Variants of a minibinder against a GCN5-related N-acetyltransferase

The starting design is an 81-residue, three-helix minibinder with no reliably predicted position on its target, a GCN5-related N-acetyltransferase from Staphylococcaceae. Every structure and effect on binding here comes from computation, not experiment.

Target: MFEIVRNEKMMNDALDIRKEVFVEEQGVPIDNEIDEFETIATHIIGYDQHGTPFATARFRNVDNVAKIERVAILKQYRKHGYGKQLMQAIEHATVDEGYDTVKLNAQCHAQAFYESIGYLSYGSVFLEEGIEHIAMKKSIK

Starting design: SAEDERTYEILLQRMRIFLRLFFGGKIPSEAERIRFYAKRRERLAEDRAHQRAVGSRQRLAMRRLTIDIAVFDDLIELYAQ

Modelled complex:
Amino acid sequence: MFEIVRNEKMMNDALDIRKEVFVEEQGVPIDNEIDEFETIATHIIGYDQHGTPFATARFRNVDNVAKIERVAILKQYRKHGYGKQLMQAIEHATVDEGYDTVKLNAQCHAQAFYESIGYLSYGSVFLEEGIEHIAMKKSIK
Amino acid sequence: SAEDERTYEILLQRMRIFLRLFFGGKIPSEAERIRFYAKRRERLAEDRAHQRAVGSRQRLAMRRLTIDIAVFDDLIELYAQ
């Protein structure tokens, strides 16, 4: 079940997933993981059939495009189709907020996944936090 | 408006969570709180100015951004002596 974060518990659950995936697993410093957009972004949280939080993402407005960020799935839930479901849920939320286009900066190892769900690259590879990324976008209207 | 007040309260609640996470559960001093809020407030103000200059048509996002800047301004005022 994917839901829009609307309360403190759901927000804590989303942040715990991000800490586990980005800070603990990928080594991103916590000072770089938490930024100024946390309060204004729309956050999505995923709970499994037992109510366990396992996946999250967020989006915010960047020049009239919904920029999707902080896409995270706990390691034990990967390779089960949840990535596609998470992206469908957050894209639906962007449509509900009136966006026509979504974009994201994909870690290069995930480029093929985003291509499989309709994203197209539109820039050069760049480094962020020491990890190679590529900008990608999708029309969702 | 009532909708703006609800948004303000949600953003304020989120700010408490983010402050706690940023400081790793340690209780920050008043000076540390002001620096945390001021840094983020300034970055949001820069974003707002940019979005206004490019003619952003995302009214809900712009309204949230304005309200969040007000939350930061209120928190800075609360801890400033």

Each variant is built on and compared with the template, the best design so far.

1. R43I and F72N replace an arginine in helix 2 and an aromatic ring in helix 3, neither with assignable contacts. Carrying both swaps, the design is probably a weaker binder than the template. Its placement remains uncertain, so contacts cannot explain the drop.

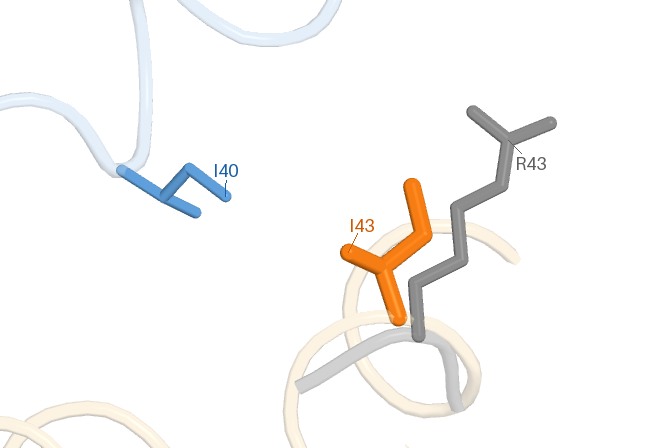
R43I near target I40, with the old binder laid onto the new pose (old side chain gray, new one orange, target residues blue). These views use one predicted model apiece and draw its polar contacts as dashes; some don't hold up in repeat predictions, and the text doesn't count them.

2. F18S exchanges a bulky helix 1 ring, its partners unknown, for a small polar side chain. If tested, it should come out far ahead, and it becomes the template. The binder now takes a defined position, with S18 just grazing target I34 and E38. The phenylalanine may have been too large to let the helix settle there.

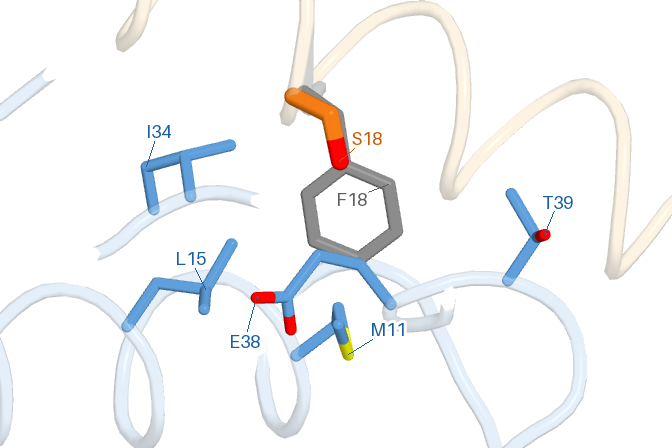
F18S among target M11, L15, I34, E38 and T39.

3. R64Q and D68T alter helix 3. Binder R64 rests on target I40, hydrogen-bonds to T42 and forms a salt bridge with E97; binder D68 lies against target T39 and I40, hydrogen-bonding to T39. The pair presumably makes the binder inferior to the template. T68 preserves the aspartate's contacts while Q64 only brushes target I40, making the lost arginine the likelier cause.

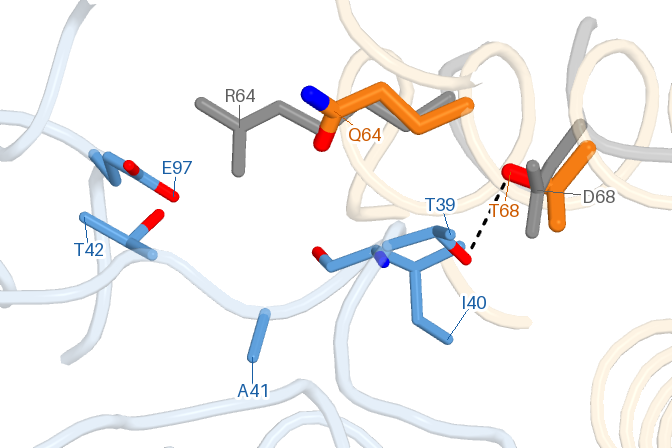
D68T and R64Q facing target T39, I40, T42 and E97.

4. R14M removes a helix 1 arginine that lies against target M11 and T39 and hydrogen-bonds to the backbone of V5, T39 and A41. The interface after this swap is plausibly far less stable. No reliable placement remains. Methionine is long and flexible but cannot donate hydrogen bonds to backbone carbonyls, which appears to be the arginine's job.

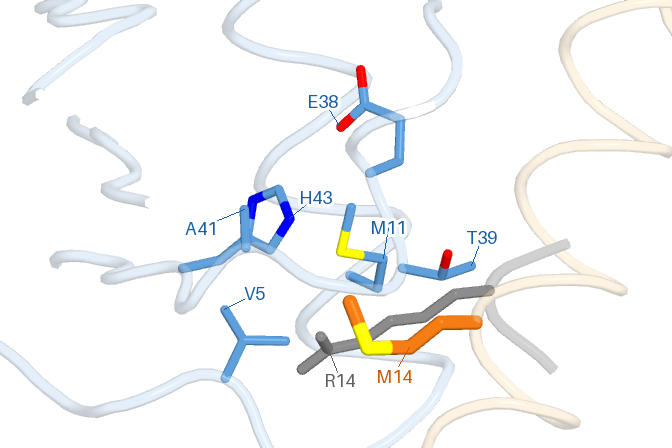
R14M beside target V5, M11, T39 and A41.

5. R14L replaces the same backbone-binding arginine, and Q58Y changes a loop glutamine nestled against target N61, N64 and Y99. With both, the binder is predicted to grip the target far worse. Its position becomes uncertain. Leucine also lacks side-chain donors, which could suffice to explain this, so the tyrosine's effect is unknown.

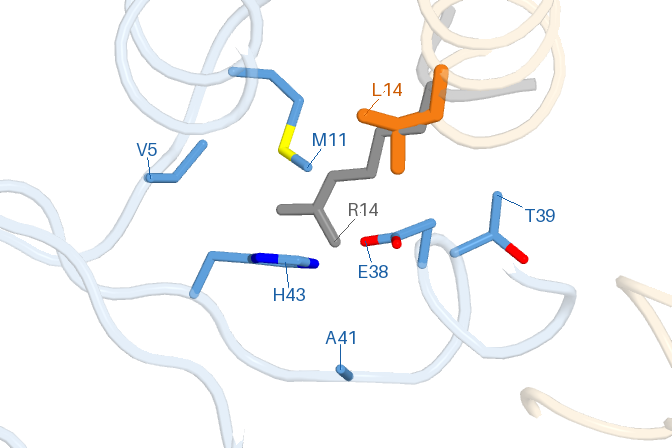
R14L beside target V5, M11, T39 and A41.

6. R43K and R64K shorten two basic side chains. Binder R43 forms a salt bridge with target E36, and binder R64 engages target I40, T42 and E97. Carrying the lysines, the design is probably a weaker binder than the template. K43 still touches target E36 and K64 hydrogen-bonds to the backbone of target I40, but both salt bridges and the T42 bond disappear. Arginine's reach and forked tip seem to matter beyond its charge.

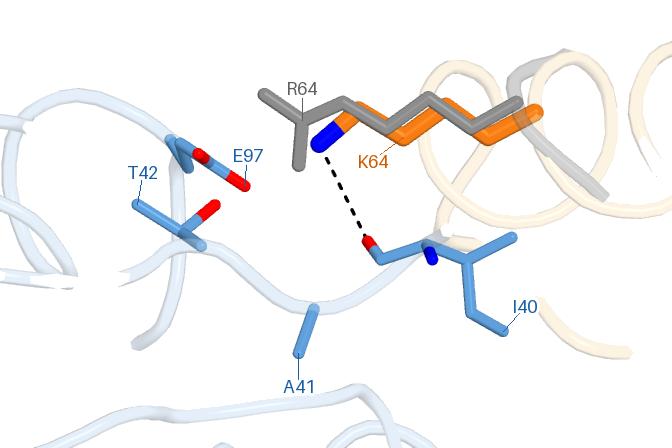
R64K near target I40, A41, T42 and E97.

7. V54L enlarges a helix 2 residue that skims target D63, while Q58N shortens the glutamine against target N61, N64 and Y99. If tested, this variant should come out far behind the template. It has no dependable binding position, and the two swaps cannot be judged separately.

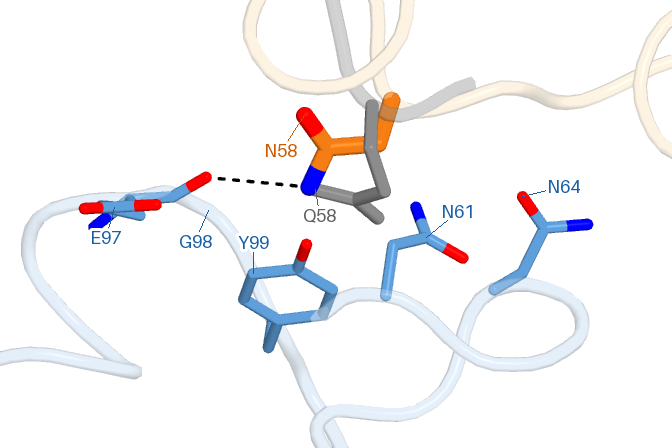
Q58N near target N61, N64 and Y99.

8. I17L reshapes a helix 1 side chain touching target E8, M11 and N12, and Q58T replaces the glutamine beside target N61, N64 and Y99. In binding terms, the pair presumably makes the design far inferior to the template. The binder loses its defined placement. Both swaps change side-chain branching, so either could spoil a close fit.

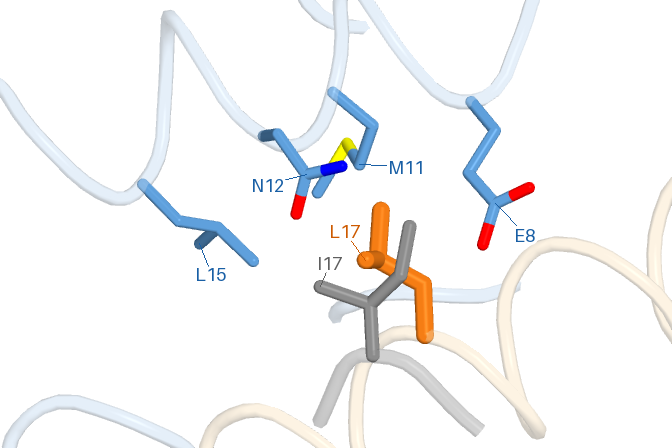
I17L among target E8, M11, N12 and L15.

9. D47L replaces a helix 2 aspartate at the edge of target F37, and Q58N again trims the glutamine against target N61, N64 and Y99. The resulting interface is plausibly far less stable. L47 settles against target F37, and N58 hydrogen-bonds to target Y99 and the E97 backbone. However, binder S56 loses its bond to target N61, and binder Q51 trades target D63 for the N61 backbone. Disturbing this polar network may cost more than the new contacts return.

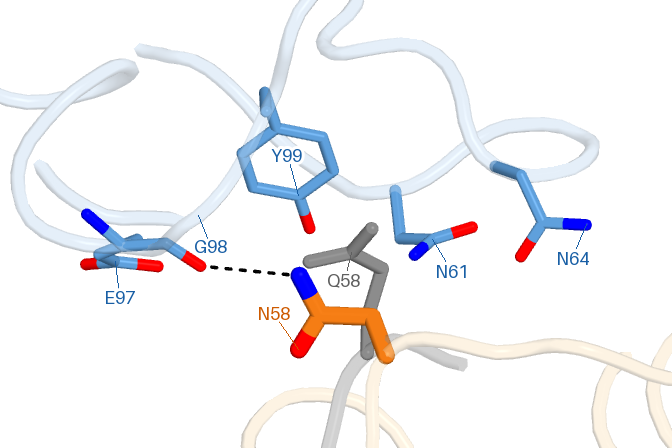
Q58N with target N61, N64, E97, G98 and Y99.

10. L11H and L44Y put polar rings in place of two leucines, the first resting on target T39, the second on target E36 and F37. With these swaps, the binder is expected to grip far worse. It can no longer be placed with confidence, perhaps because one or both rings crowd this target helix.

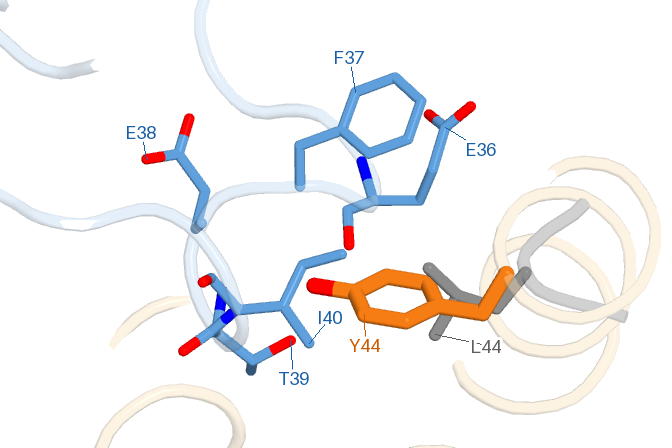
L44Y near target E36 and F37, with the variant laid onto the earlier design's pose.

11. I17L alone changes the isoleucine against target E8, M11 and N12. Carrying it, the design is probably a much weaker binder than the template. Its position is again undefined. Since leucine matches isoleucine in size and hydrophobicity, shape is the likely issue, and this swap could account for variant 8 without Q58T.

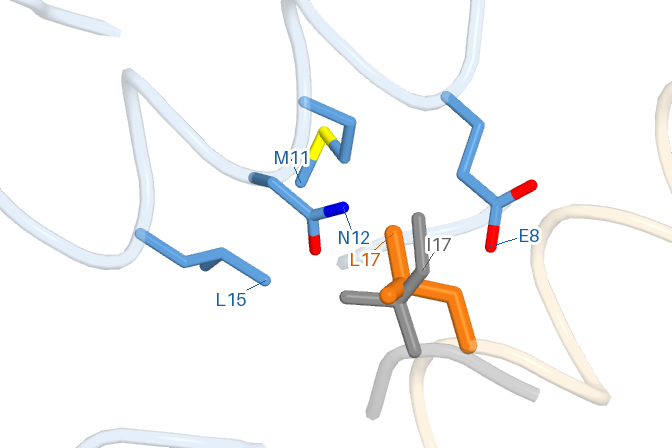
I17L facing target E8, M11, N12 and L15.

12. S56D and L65K introduce charges. Binder S56, in the loop, hydrogen-bonds to target N61 and N64, while binder L65 lightly touches target I40. If tested, the pair should fall far behind the template. No trustworthy placement emerges. Aspartate lacks serine's hydroxyl donor and lysine brings charge near a hydrophobic side chain, so either may be responsible.

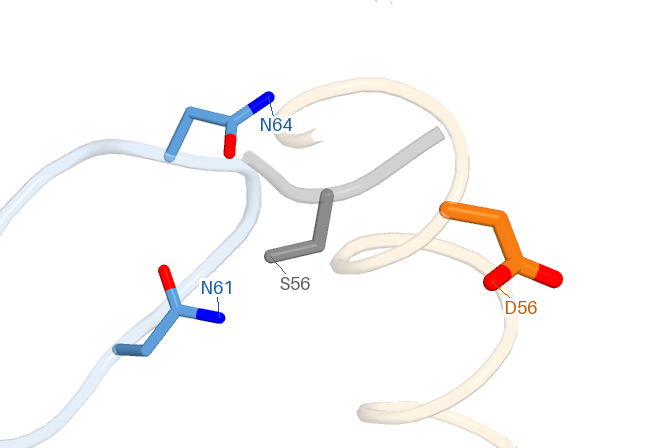
S56D near target N61 and N64, with the variant laid onto the earlier design's pose.

13. R43D reverses the charge of the residue paired with target E36. This presumably makes the binder far inferior to the template. It has no settled position, consistent with a salt bridge giving way to repulsion from an acidic stretch of the target.

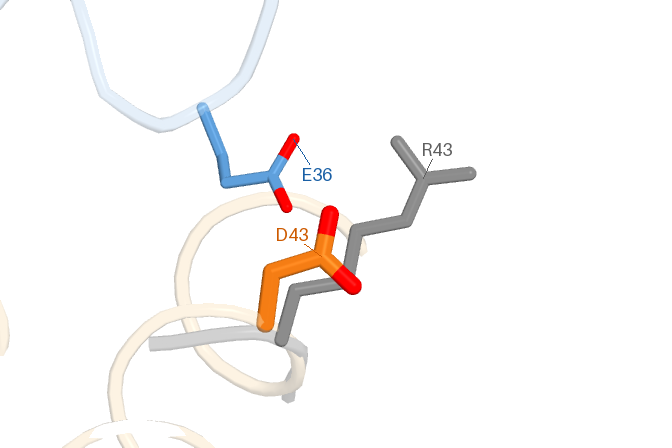
R43D opposite target E36, with the variant laid onto the earlier design's pose.

14. R57E reverses the charge of a loop residue that leans on target N64 and hydrogen-bonds to it through the binder's backbone. The interface afterward is plausibly less stable. The backbone bond survives but the packing goes, suggesting that the side chain contributes too. Added negative charge near target D63 may also hurt.

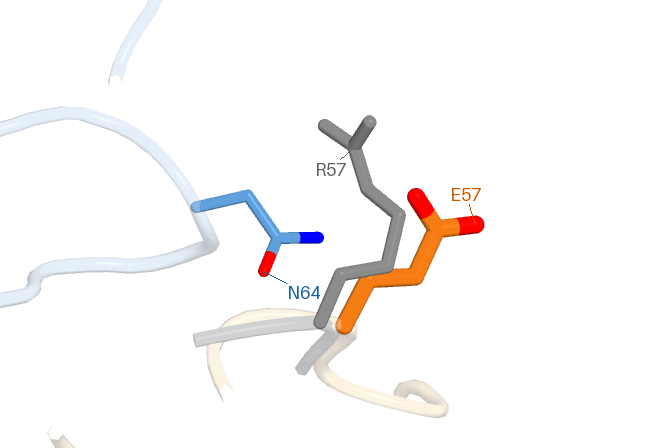
R57E beside target N64.

15. M15A and F22V shrink two helix 1 residues: the methionine grazes target T39, and the phenylalanine lies against target D31. With both, the binder is predicted to grip far better, and it becomes the template. A15 still grazes target T39, while V22 meets target I34. Binder D47 and F72 gain packing against target F37 and T39, though binder I17 and L60 lose it with target N12 and E97, respectively. Less bulk may let the helices seat better, but neither swap is tested alone.

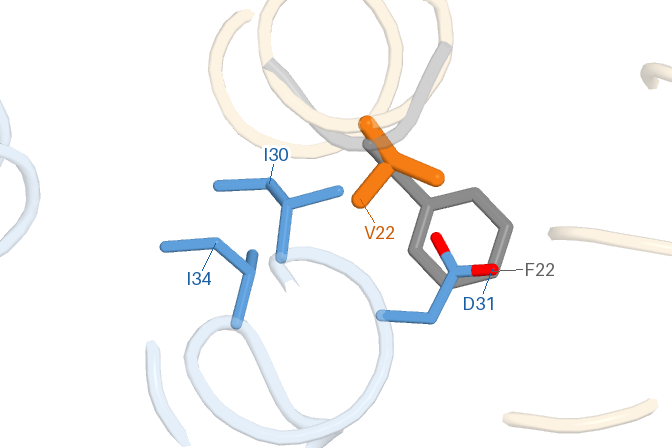
F22V near target I30, D31 and I34.

16. F72H puts a smaller, polar ring where phenylalanine rests on target T39. Carrying it, the design probably binds no differently from the template, which keeps F72. H72 makes only light contact with target T39, while binder R40 gains packing and a backbone hydrogen bond at target D35. These changes may offset each other.

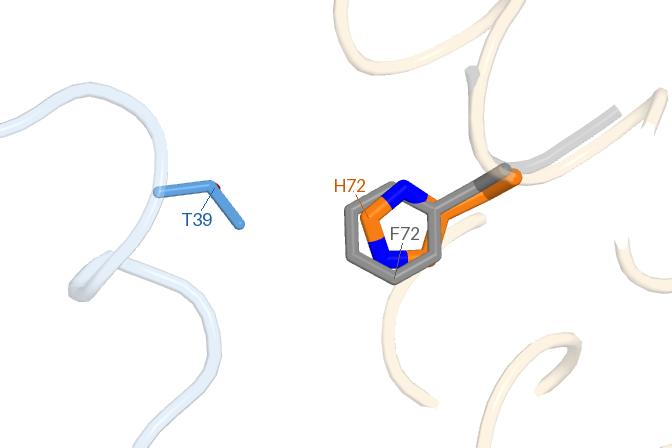
F72H beside target T39.

17. I17L and V22T alter residues resting on target M11 and I34, respectively. If tested, this variant should come out far behind the template. L17 reaches target M11, N12 and L15, T22 only skims target I30, D31 and I34, and binder D47 loses its packing with target F37. Given variant 11, leucine likely fits poorly despite its wider contacts, and threonine's polarity may add to the cost.

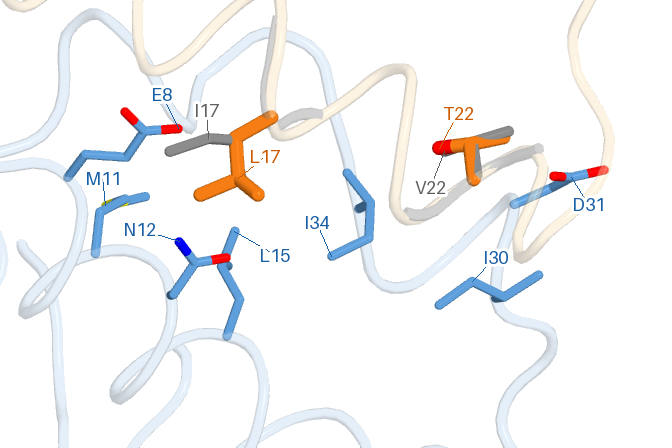
I17L and V22T with target M11, N12, L15, I30, D31 and I34.

18. L11A and D68A cut two side chains back to methyl groups. Binder L11 lies on target T39; binder D68 hydrogen-bonds to that threonine and also touches target I40. The pair presumably makes the binder superior to the template, and both swaps are kept. The alanines make only faint contact, but binder L65 now presses on target I40. Binder R14 trades its bonds to the target backbone at V5 and T39 for E38, and binder L21 leaves target I34. Extra room around target T39 may allow a better overall fit, though the credit cannot be divided.

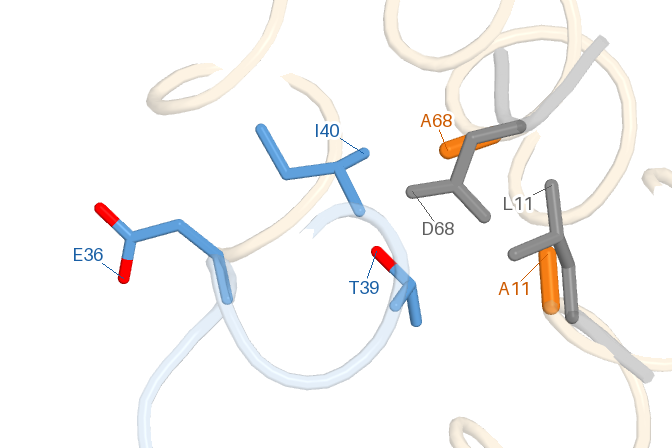
D68A and L11A around target E36, T39 and I40.

19. R14E makes an acid of the arginine that touches target M11, E38 and T39 and bonds to the E38 and A41 backbone. The interface after this swap is plausibly far less stable. E14 still touches target M11 and T39 and bonds to the T39 backbone, but the arginine's bonds are gone. Binder I17 and L21 gain packing on target L15 and I34, apparently too little to offset a negative charge among carbonyl oxygens.

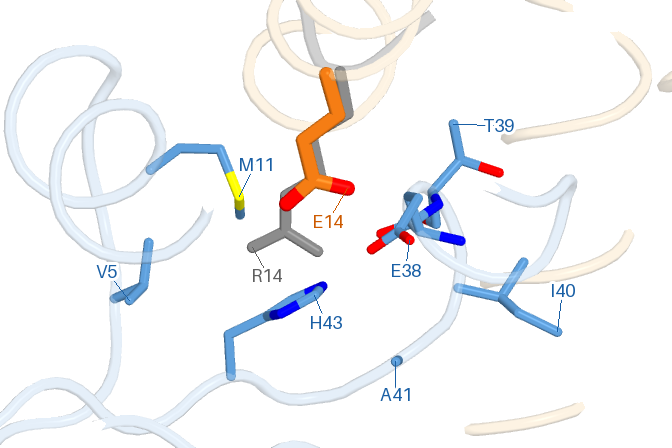
R14E among target M11, E38, T39 and A41.

The best design is variant 18, which carries L11A, M15A, F18S, F22V and D68A. It has a confidently modelled interface and is predicted to bind far better than the start.

Final design: SAEDERTYEIALQRARISLRLVFGGKIPSEAERIRFYAKRRERLAEDRAHQRAVGSRQRLAMRRLTIAIAVFDDLIELYAQ

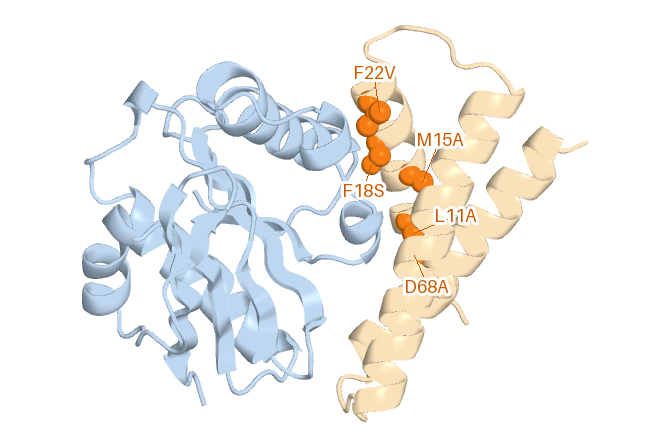
The final complex, with the target pale blue, the binder pale orange and side chains that differ from the start as orange spheres.

Against this largely acidic site, the predictions favor arginine at binder position 14, for the target backbone at E38 and A41, and at 43, for target E36. They also favor it at 64, for target T42 and E97, though that rests on paired swaps. Hydrophobic contacts appear to need particular shapes: binder I17 on target M11 and, less certainly, binder V22 on target I34 and binder L44 on target F37. The binder's S56, R57 and Q58 loop is best left intact against target N61, N64 and Y99, with binder H50 and Q51 bonding to target D63 nearby.

Small side chains are favored at binder position 18 and, in combination, at 11, 15 and 68, while 72 accepts phenylalanine or histidine. The predictions argue against acids at binder positions 14, 43 and 57, nonpolar replacements at 14, leucine at 17 and phenylalanine at 18, and they suggest caution about substituting lysine for the salt-bridging arginines.